The target is S-crystallin 3 from Hypsibius exemplaris.

Target sequence: MSRIVSSQGPKTAPKPNLVTAAPSFRLYYFNIKARGEVIRLIFHAVGAKFDDVRVEDSTGWAKLKTDMPLRTLPTLEFDGMQLGQTMSIARYLALEFGLRGQGVYEQALVDSAAETADDLLSDFLEVVFIDRNSKKAEAKRNFVEHILPQTLQQLDRYQKQHSSEYGYIVGNGLTFADLAVYNVLDQILTSGMIELGYYQRFRYPTELRKRIMTHGGLMRYLNNRPRTKI
Starting nanobody, the first reference, numbered sequentially along the chain: QVQLQESGGGLVQAGGSLRLSCAASGSDISAFLMDWDRQAPGKQRELVATITTFGSIYYADSVKGRFTISRDNAKNTVYLQMNSLKPEDTAVYYCNALTRERNGYFPFYWGQGTQVTVSS

A model of the two together, with the target as the first chain:
Amino acid sequence: MSRIVSSQGPKTAPKPNLVTAAPSFRLYYFNIKARGEVIRLIFHAVGAKFDDVRVEDSTGWAKLKTDMPLRTLPTLEFDGMQLGQTMSIARYLALEFGLRGQGVYEQALVDSAAETADDLLSDFLEVVFIDRNSKKAEAKRNFVEHILPQTLQQLDRYQKQHSSEYGYIVGNGLTFADLAVYNVLDQILTSGMIELGYYQRFRYPTELRKRIMTHGGLMRYLNNRPRTKI
Amino acid sequence: QVQLQESGGGLVQAGGSLRLSCAASGSDISAFLMDWDRQAPGKQRELVATITTFGSIYYADSVKGRFTISRDNAKNTVYLQMNSLKPEDTAVYYCNALTRERNGYFPFYWGQGTQVTVSS
Repeated sequence: MSRIVSSQGPKTAPKPNLVTAAPSFRLYYFNIKARGEVIRLIFHAVGAKFDDVRVEDSTGWAKLKTDMPLRTLPTLEFDGMQLGQTMSIARYLALEFGLRGQGVYEQALVDSAAETADDLLSDFLEVVFIDRNSKKAEAKRNFVEHILPQTLQQLDRYQKQHSSEYGYIVGNGLTFADLAVYNVLDQILTSGMIELGYYQRFRYPTELRKRIMTHGGLMRYLNNRPRTKI
Repeated sequence: QVQLQESGGGLVQAGGSLRLSCAASGSDISAFLMDWDRQAPGKQRELVATITTFGSIYYADSVKGRFTISRDNAKNTVYLQMNSLKPEDTAVYYCNALTRERNGYFPFYWGQGTQVTVSS
């Protein structure tokens, strides 16, 4: 009783046509990585132009808030449309830019991996902003010793099951799930929560980081992006 | 509502030292991500130093080895010790805080700034 899927999706989608009189994409987010950075990584992975609007204070946010479709950030603006919610924006762009996976089954696997990365990001941010020193030390210990390595071990198993190439979580090419995983790994490392070399114990995280850090467009962005608290 | 107040700025000769303080009120800074930024006339604001609640510290290359950021959670205060000051360090110095996400946003709070002027 298997469903037969004969998807004819492109193996690699062509890059969007960037010849315009004005930018067709505008991203509103705060001047931090956090939940918005994965969207920026998607744009830079394919070399697509966008206006990276970085809100730097609560007054600027208050002026924008009522104009946003869900009264939250991130919000992507394009072709007279506005789209909110990090993962909805990421999935839309990933489909447009050929980073979503091949066919409905592979796309579901990609989504599952991206949601796993998003859950890990939420767990990380919870530790960052816990407001009592003794609780923070315990929360950090639990995250570093249990939550993080368990998630990374699961991603290793998932990658082994669904990809033929180290450094890709699903299939044989880069997807927005890889960017979502890279994003949370990078934020955890640069926060100082873990020591240099922590990821070397995990095969997919290690190979992913090598692949992202040698990607020309991503490397240029990562080396030149604003330095932010998170 | 969090309020940040910088102090300790002033006029100093090149090679001198200043210690900036950023006192917070309205909430406990142990849950904040804190940094010092500066803005020279006609230039974009730049990050000078940051300290996380885990004790990780970053310094801009232009100040590394000369400036030291620290925090005292009991006094709800962040400090910037500035040694070996150069005329290029002349700027308004701001402390700022990023706090816990709520209702789909991350609140940023900025102090009013304190002027540092380094004469040759």

Every structure and ranking here is computed, not measured, so whether any of these designs really binds is unknown.

What happens when three binder residues change at once: F54W, G104N and F106K? In the reference, F54 in CDR2 packs against the target's V127, V128, K136, K140 and M193. G104 and F106 are both in CDR3: G104 shares a backbone-to-backbone H-bond with L73, and F106 rests on I32, A34 and F129.

Result: the design ranks far worse, and the reference stands. The model settles on no pose it trusts, so there are no new contacts to read. One likely contributor is K106, which would put a charge where a nonpolar ring meets mostly nonpolar residues, but the three replacements are not separated.

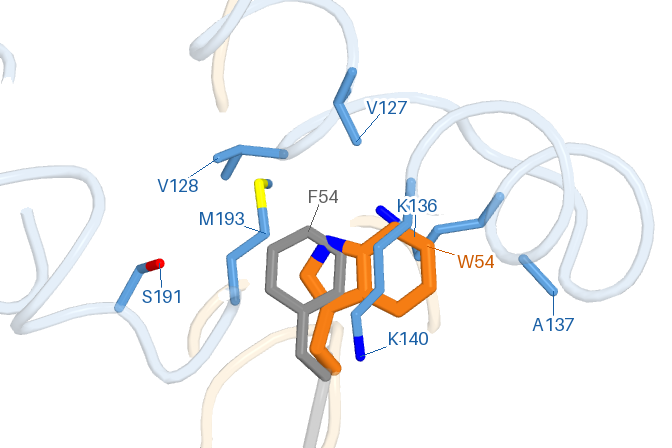
F54W, with the old side chain in gray, the new one in orange and the target's V127, V128, K136, A137, K140, S191 and M193 in blue, the variant laid onto the earlier design's pose. Dashes in these pictures mark polar contacts in a single prediction; a bond that most other predictions lack is treated as absent in the text.

Would a negative charge fare differently at 106? This design pairs F106E with S56Y. The side chain of S56, in CDR2, makes an H-bond to the backbone of the target's S191, while F106 still covers I32, A34 and F129.

Result: by the score it is far inferior to the reference, which is kept. Again no trustworthy pose emerges. E106, like K106, swaps a nonpolar ring for a charge, which probably suits this patch poorly, though the bulkier Y56 may share the blame.

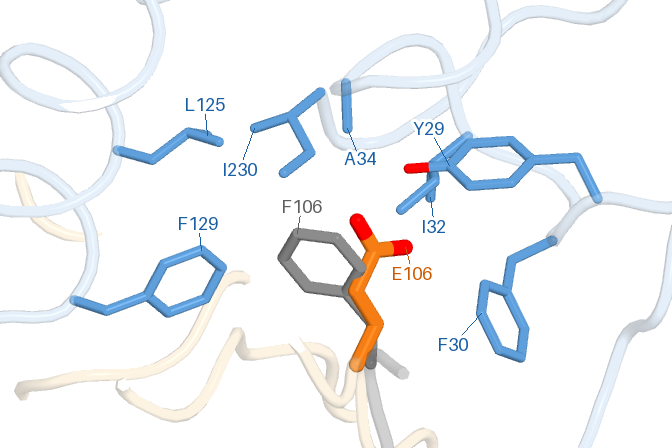
F106E laid onto the earlier design's pose, with the target's Y29, F30, I32, A34, L125, F129 and I230.

How much does the start of CDR1 matter? Here the replacements are D28S and A31G. D28 has no steady contact with the target, and A31 packs on the target's D131.

Result: the design ranks about level with the reference, which is retained. G31 only grazes F129, I130 and D131, while the unchanged T53 gains a side-chain H-bond to the backbone of V128. Perhaps so little side chain is removed that little is lost.

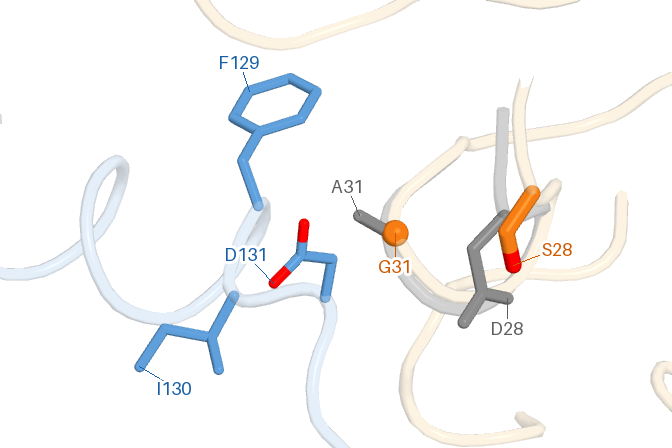
A31G and D28S, near the target's F129, I130 and D131.

What does a single hydroxyl do at position 54? This design combines F54Y with D28S. F54 lies against V127, V128, K136, K140 and M193 of the target; D28 still touches nothing steadily.

Result: it ranks worse, so neither replacement is carried forward. Y54 keeps its packing on V128 and M193 but loses it on V127, K136 and K140. Its side chain takes up an H-bond to the backbone of S191, the very bond that S56 gives up. Elsewhere, the backbone of S30 gains an H-bond to K136, T53 gains one to the backbone of V128, and F106 packs on I230. The added polarity at 54 is a plausible cause, since D28 has no steady contact to lose.

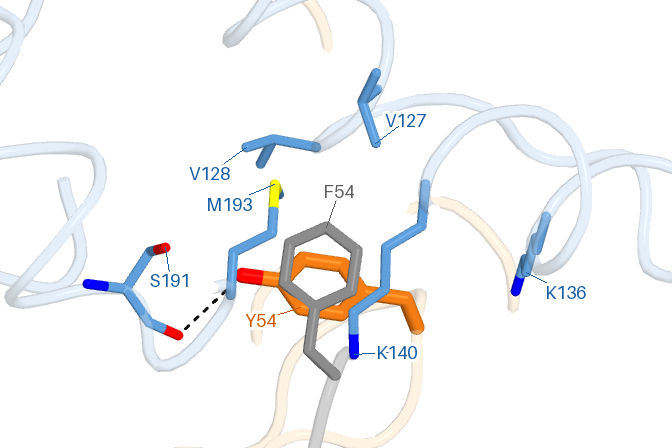
F54Y, beside the target's V127, V128, K136, K140, S191 and M193.

Can charges serve CDR2 better? The replacements are F54K, S56D and, in CDR3, A97V. F54 has its broad contact with V127, V128, K136, K140 and M193, S56 its side-chain H-bond to the backbone of S191, and A97 only a light touch on K229.

Result: the design is far inferior by the score, and the reference remains. No reliable pose is found. K54 would bring a positive charge towards the target's K136 and K140, so repulsion is a reasonable suspicion, but not one this trio can prove.

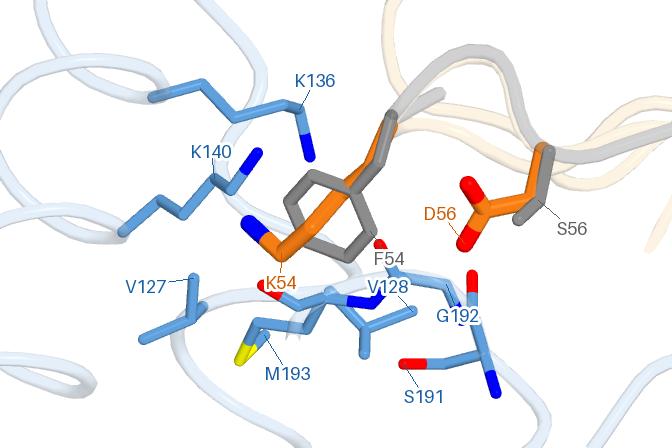
F54K and S56D laid onto the earlier design's pose, with the target's V127, V128, K136, K140, S191, G192 and M193.

What do two of the CDR3 aromatics contribute? Y105F removes a hydroxyl, and F108L removes a ring. Y105 packs on the target's F30 and W61. F108 packs on F30 and E56, and its backbone makes an H-bond to S58.

Result: this one ranks lower than the reference, which holds its place. F105 still packs on F30 and W61, but L108 merely brushes E56, S58 and K229. N73 gains an H-bond to N133, and F106 gains packing on I230. The shrunken contact at 108 is the likelier weakness, because contact at 105 is largely kept.

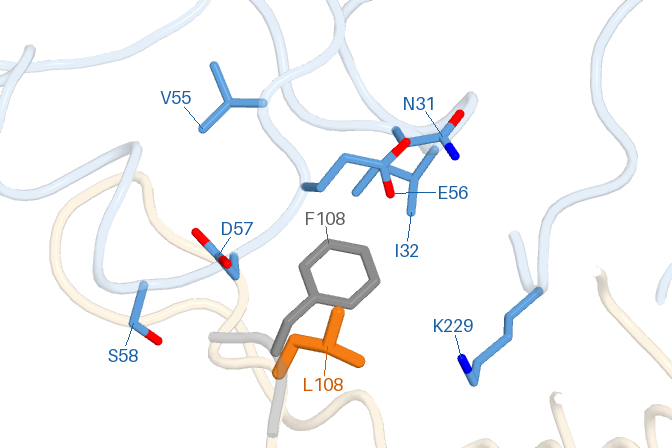
F108L, near the target's N31, I32, V55, E56, D57, S58 and K229.

Does the exact shape of a nonpolar residue matter? L33I, in CDR1, moves a branch; L98Y, in CDR3, adds a polar ring. L33 packs on V128, F129, K229 and I230 of the target, and L98 on I32, F129, K229 and I230.

Result: the design ranks far worse and is set aside. With no dependable pose, the contacts cannot say which replacement does the harm. Since I33 stays nonpolar, polarity there is not the explanation.

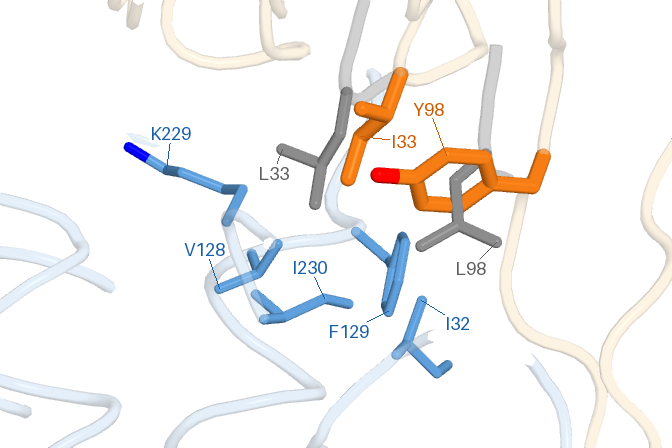
L33I and L98Y, with the target's I32, V128, F129, K229 and I230.

What if charges are kept but side chains change length? This design carries D35E, R100K and G104A. D35 packs on the target's K229 and forms a salt bridge with it. R100 has a salt bridge with E126, a side-chain H-bond to the backbone of F129 and packing on F129. G104 keeps its backbone pairing with L73.

Result: it is far inferior by the score, and the reference is unchanged. The model offers no confident arrangement. Both charges keep their sign, so a simple loss of charge does not account for the drop, and the contacts leave the cause open.

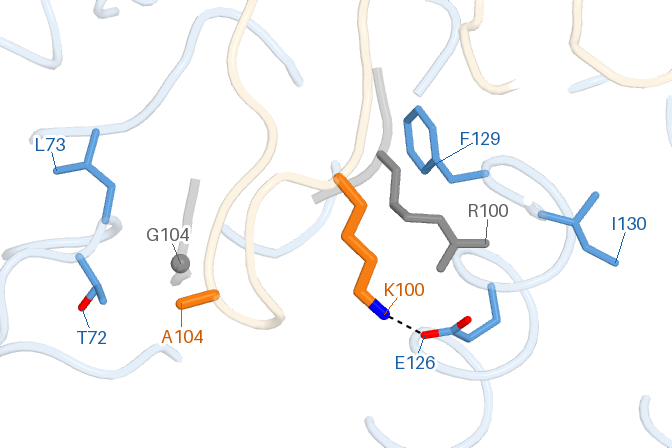
R100K and G104A, with the target's T72, L73, E126, F129 and I130.

What if a charge is added in CDR1 while CDR3 becomes more nonpolar? The replacements are S30D, R100M and F106W. S30 lies loosely near D131, N133 and K136. R100 has its salt bridge with E126 and its contacts with F129, while F106 packs on I32, A34 and F129.

Result: the design ranks better, and all three replacements carry forward into a new reference. D30 makes an H-bond to N133, and its backbone makes one to K136. M100 packs on L125 and F129, and W106 reaches F30, I32, A34, L125 and F129. The gains outrank real losses: the E126 salt bridge, E101's packing and salt bridge with R35, and L98's contact with I32. The larger aromatic surface at 106 probably helps, but the credit belongs to the trio.

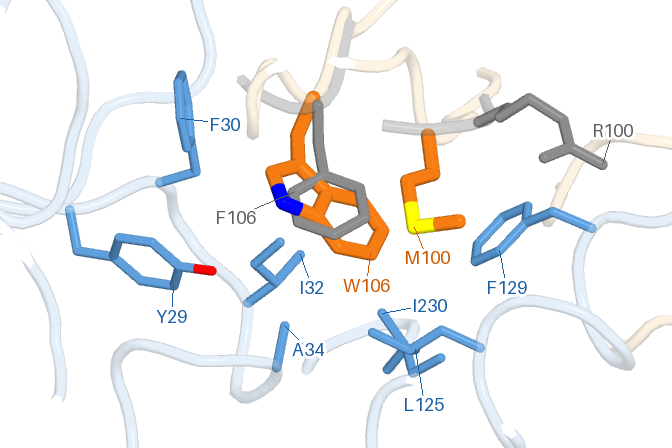
F106W and R100M, among the target's Y29, F30, I32, A34, L125, F129 and I230.

Can the new reference take more polar side chains? This design tries D30Q, S56Q and L98E. D30 has its H-bonds to N133 and, through its backbone, K136. S56 now lies lightly against T190, S191 and G192, and L98 packs on K229.

Result: it ranks far worse, and the reference keeps D30, S56 and L98. No pose is trusted. A negative charge at 98 might be expected to suit the target's positive K229, yet the prediction shows no benefit, and the contacts do not explain why.

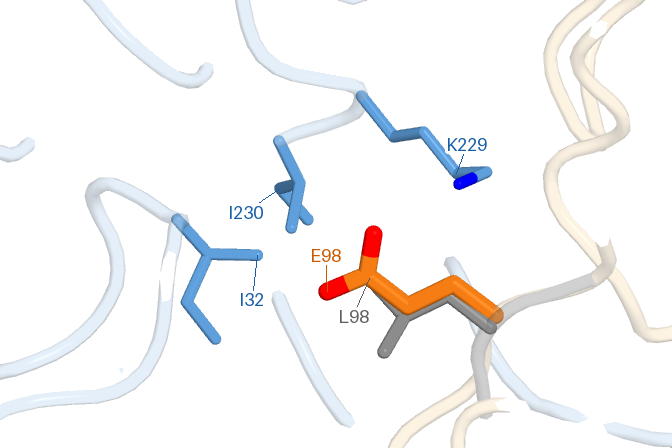
L98E laid onto the earlier design's pose, with the target's I32, K229 and I230.

What about one large ring added and two polar features removed? The replacements are D30G, T99W and Y105F. D30 bonds to N133 and K136 as before, T99 only skims F129, and Y105 packs on F30 and W61 while making an H-bond to the target's S58.

Result: by the score this design is far inferior, and nothing is carried forward. No credible pose results. F105 cannot supply the hydroxyl of Y105, and G30 has no side chain to bond with N133; either loss may matter, as may the bulk of W99.

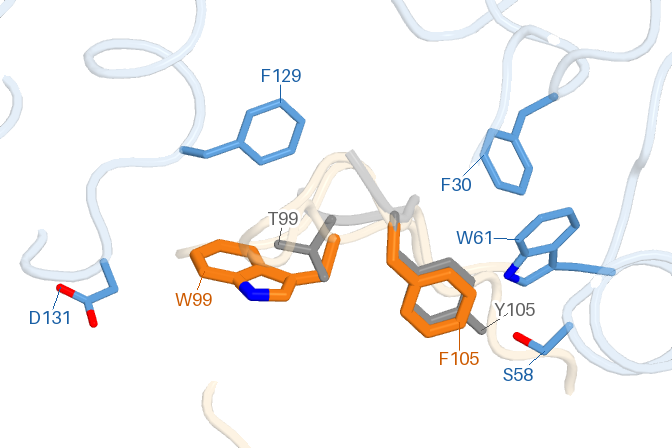
Y105F and T99W, with the target's F30, S58, W61, F129 and D131.

How do two isoleucines do in place of L33 and F108? L33 packs on F129, K229 and I230 of the target. F108 packs on N31 and E56, with a backbone H-bond to S58.

Result: the design with L33I and F108I ranks far below the reference, which survives. This time the contacts can be read. I33 keeps all three partners, while I108 only brushes E56. D30 loses its backbone H-bond to K136, and W110 its side-chain H-bond to the backbone of E56; T53 gains one to the backbone of V128. Losing the ring at 108 is the likelier fault, as the surviving contacts at 33 show no loss.

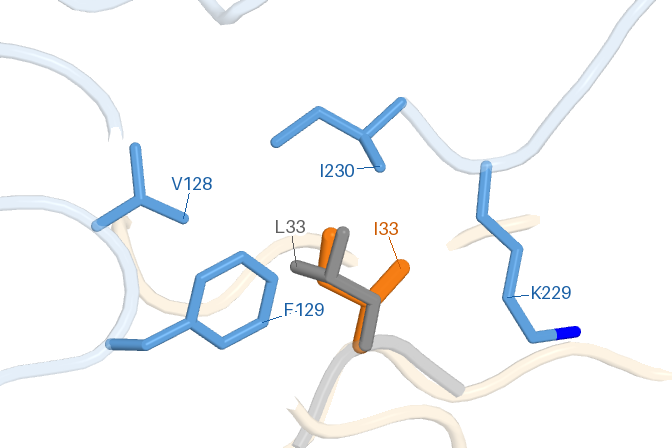
L33I, with the target's V128, F129, K229 and I230.

Is a nonpolar side chain enough at 105? This design has Y105L with S56T and A97L. Y105 packs on F30 and W61 and bonds to S58, S56 has light contact with T190, S191 and G192, and A97 grazes K229.

Result: it ranks far worse, leaving the reference in place. L105 still packs on F30 and W61 but loses the H-bond to S58. T56 gains a side-chain H-bond to the backbone of S191, and L97 has no steady contact. F108 and W110 now pack on D57, while D30 loses its backbone H-bond to K136. A leucine has neither the ring nor the hydroxyl of Y105, which may well explain much of the drop.

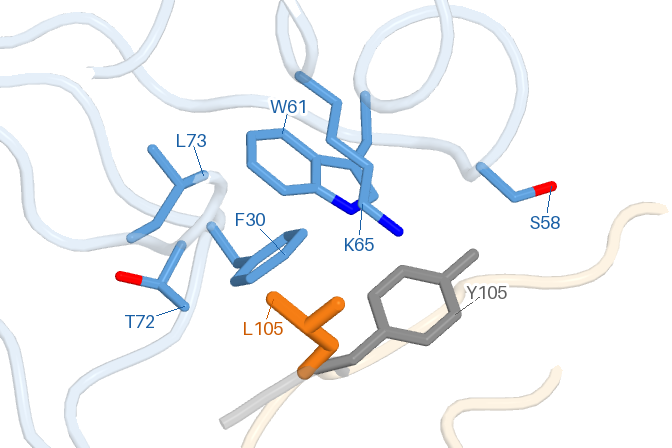
Y105L, with the target's F30, S58, W61, K65, T72 and L73.

What if three small changes surround the K229 contact? They are A31G, D35P and A97S. A31 packs on the target's D131, D35 packs on K229 and forms its salt bridge, and A97 lightly meets K229.

Result: the design is far inferior by the score, and the reference is untouched. No firm pose appears. A31G ranks about level earlier, alongside D28S, so D35P or A97S is the stronger suspect, but the contacts cannot decide between them.

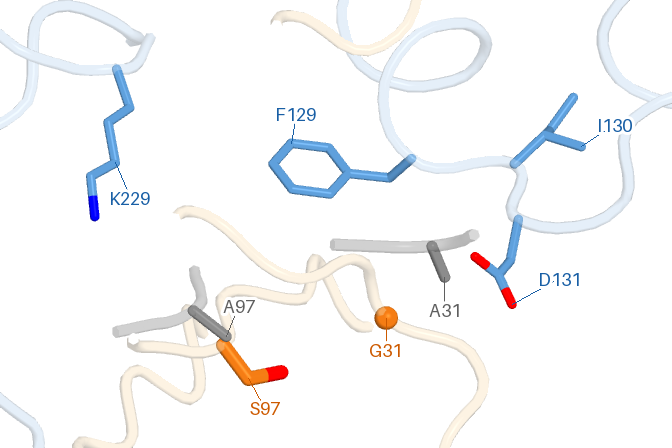
A31G and A97S, with the target's F129, I130, D131 and K229.

Can position 35 be nonpolar instead? D35I is joined by T52E and G104P. D35 has its packing and salt bridge with K229, T52 only nears S191, and G104 lies lightly against F30 and L73.

Result: this design ranks far lower, and the reference continues. Once more, no pose can be relied on. The three replacements differ in charge, size and polarity, and nothing here isolates the one responsible.

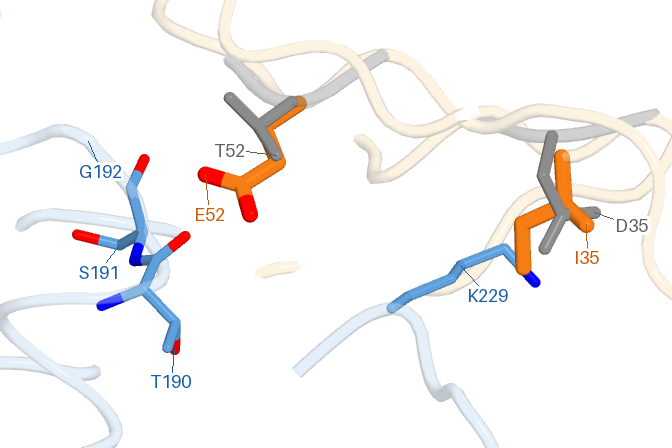
T52E and D35I laid onto the earlier design's pose, with the target's T190, S191, G192 and K229.

What does a ring at 33 do beside a neutral, polar residue at 35? The replacements are L33F and D35T. L33 packs on F129, K229 and I230, and D35 packs on K229 and holds a salt bridge with it.

Result: the design is superior by the score, and both replacements join the reference. F33 adds V128 to its earlier partners. T35 still packs on K229, while D37 takes over the salt bridge and L47 also packs there. T53 gains a side-chain H-bond to the backbone of V128. A31's packing on D131, Y58's on R227 and N96's H-bond to K229 are lost. The larger ring, with K229's charge still answered, probably helps, though the two replacements come as a pair.

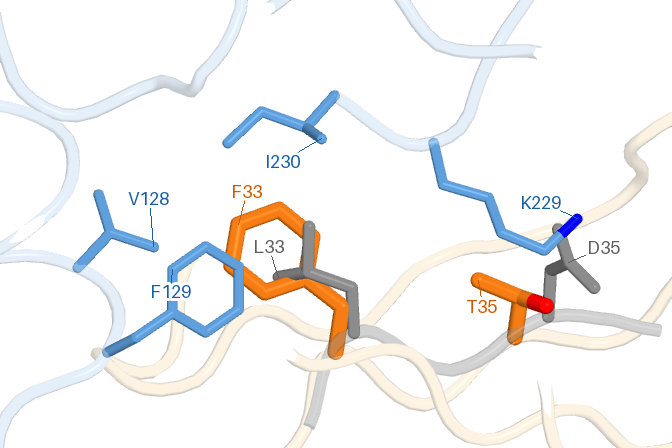
L33F and D35T, with the target's V128, F129, K229 and I230.

Do two more hydroxyls help? This design makes F54Y and F108Y. F54 packs on V128, K140, S191 and M193 of the target, and F108 on F30, I32, E56 and K229.

Result: it ranks far worse, and neither replacement is kept. The model gives no pose worth trusting. Both rings remain, so the added polarity is the natural suspect, without showing which position matters more.

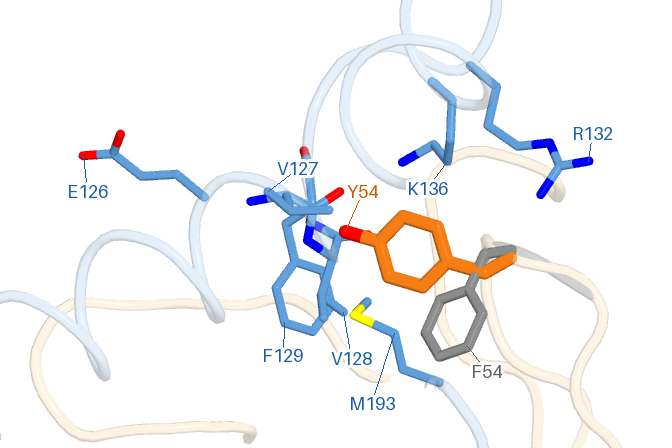
F54Y laid onto the earlier design's pose, with the target's E126, V127, V128, F129, R132, K136 and M193.

The overall best is therefore the reference carrying S30D, L33F, D35T, R100M and F106W. It ranks far better than the starting design, with an interface modelled at moderate confidence.

Final nanobody: QVQLQESGGGLVQAGGSLRLSCAASGSDIDAFFMTWDRQAPGKQRELVATITTFGSIYYADSVKGRFTISRDNAKNTVYLQMNSLKPEDTAVYYCNALTMERNGYWPFYWGQGTQVTVSS

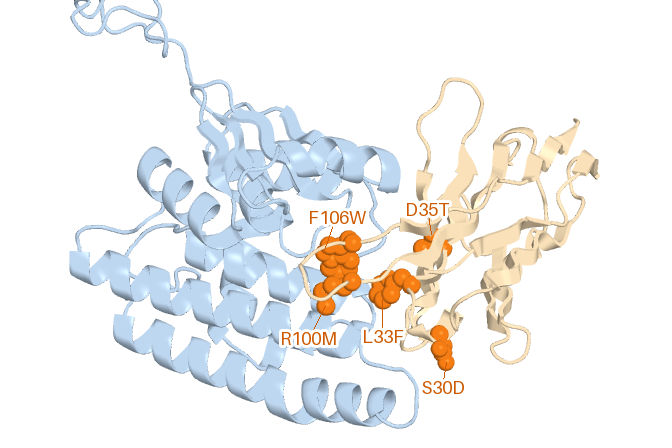
The whole final complex, with the target in pale blue, the binder in pale orange and the side chains that differ from the start as orange spheres.

So what does this target want from a binder? The predictions favor a nonpolar, aromatic core. W at 106 covers F30, I32, A34, L125, F129 and I230, and both charged residues tried there sit in designs that rank far worse. F at 33 suits V128, F129, K229 and I230, whereas I at 33 appears only in losing pairs. F is best kept at 54 and 108: every alternative tried at either position falls in a lower-ranked design, though always with company. M at 100 packs on L125 and F129, but its benefit is not isolated.

Polar groups still have their places. Y at 105 combines packing on F30 and W61 with an H-bond to S58, and neither F nor L appears in a design that matches it. The target's K229 seems to want a negative partner, which can be D37 once T occupies 35. R45 pairs with E56, and W110 bonds to that residue's backbone; neither is ever varied, so their value is inferred from contacts alone. S at 56, L at 98 and G at 104 are also safest left alone, since every design that changes them ranks far worse, always alongside other replacements. Above all, the predictions advise against charges at 54 and 106, and against trading the rings at 105 and 108 for smaller aliphatic side chains.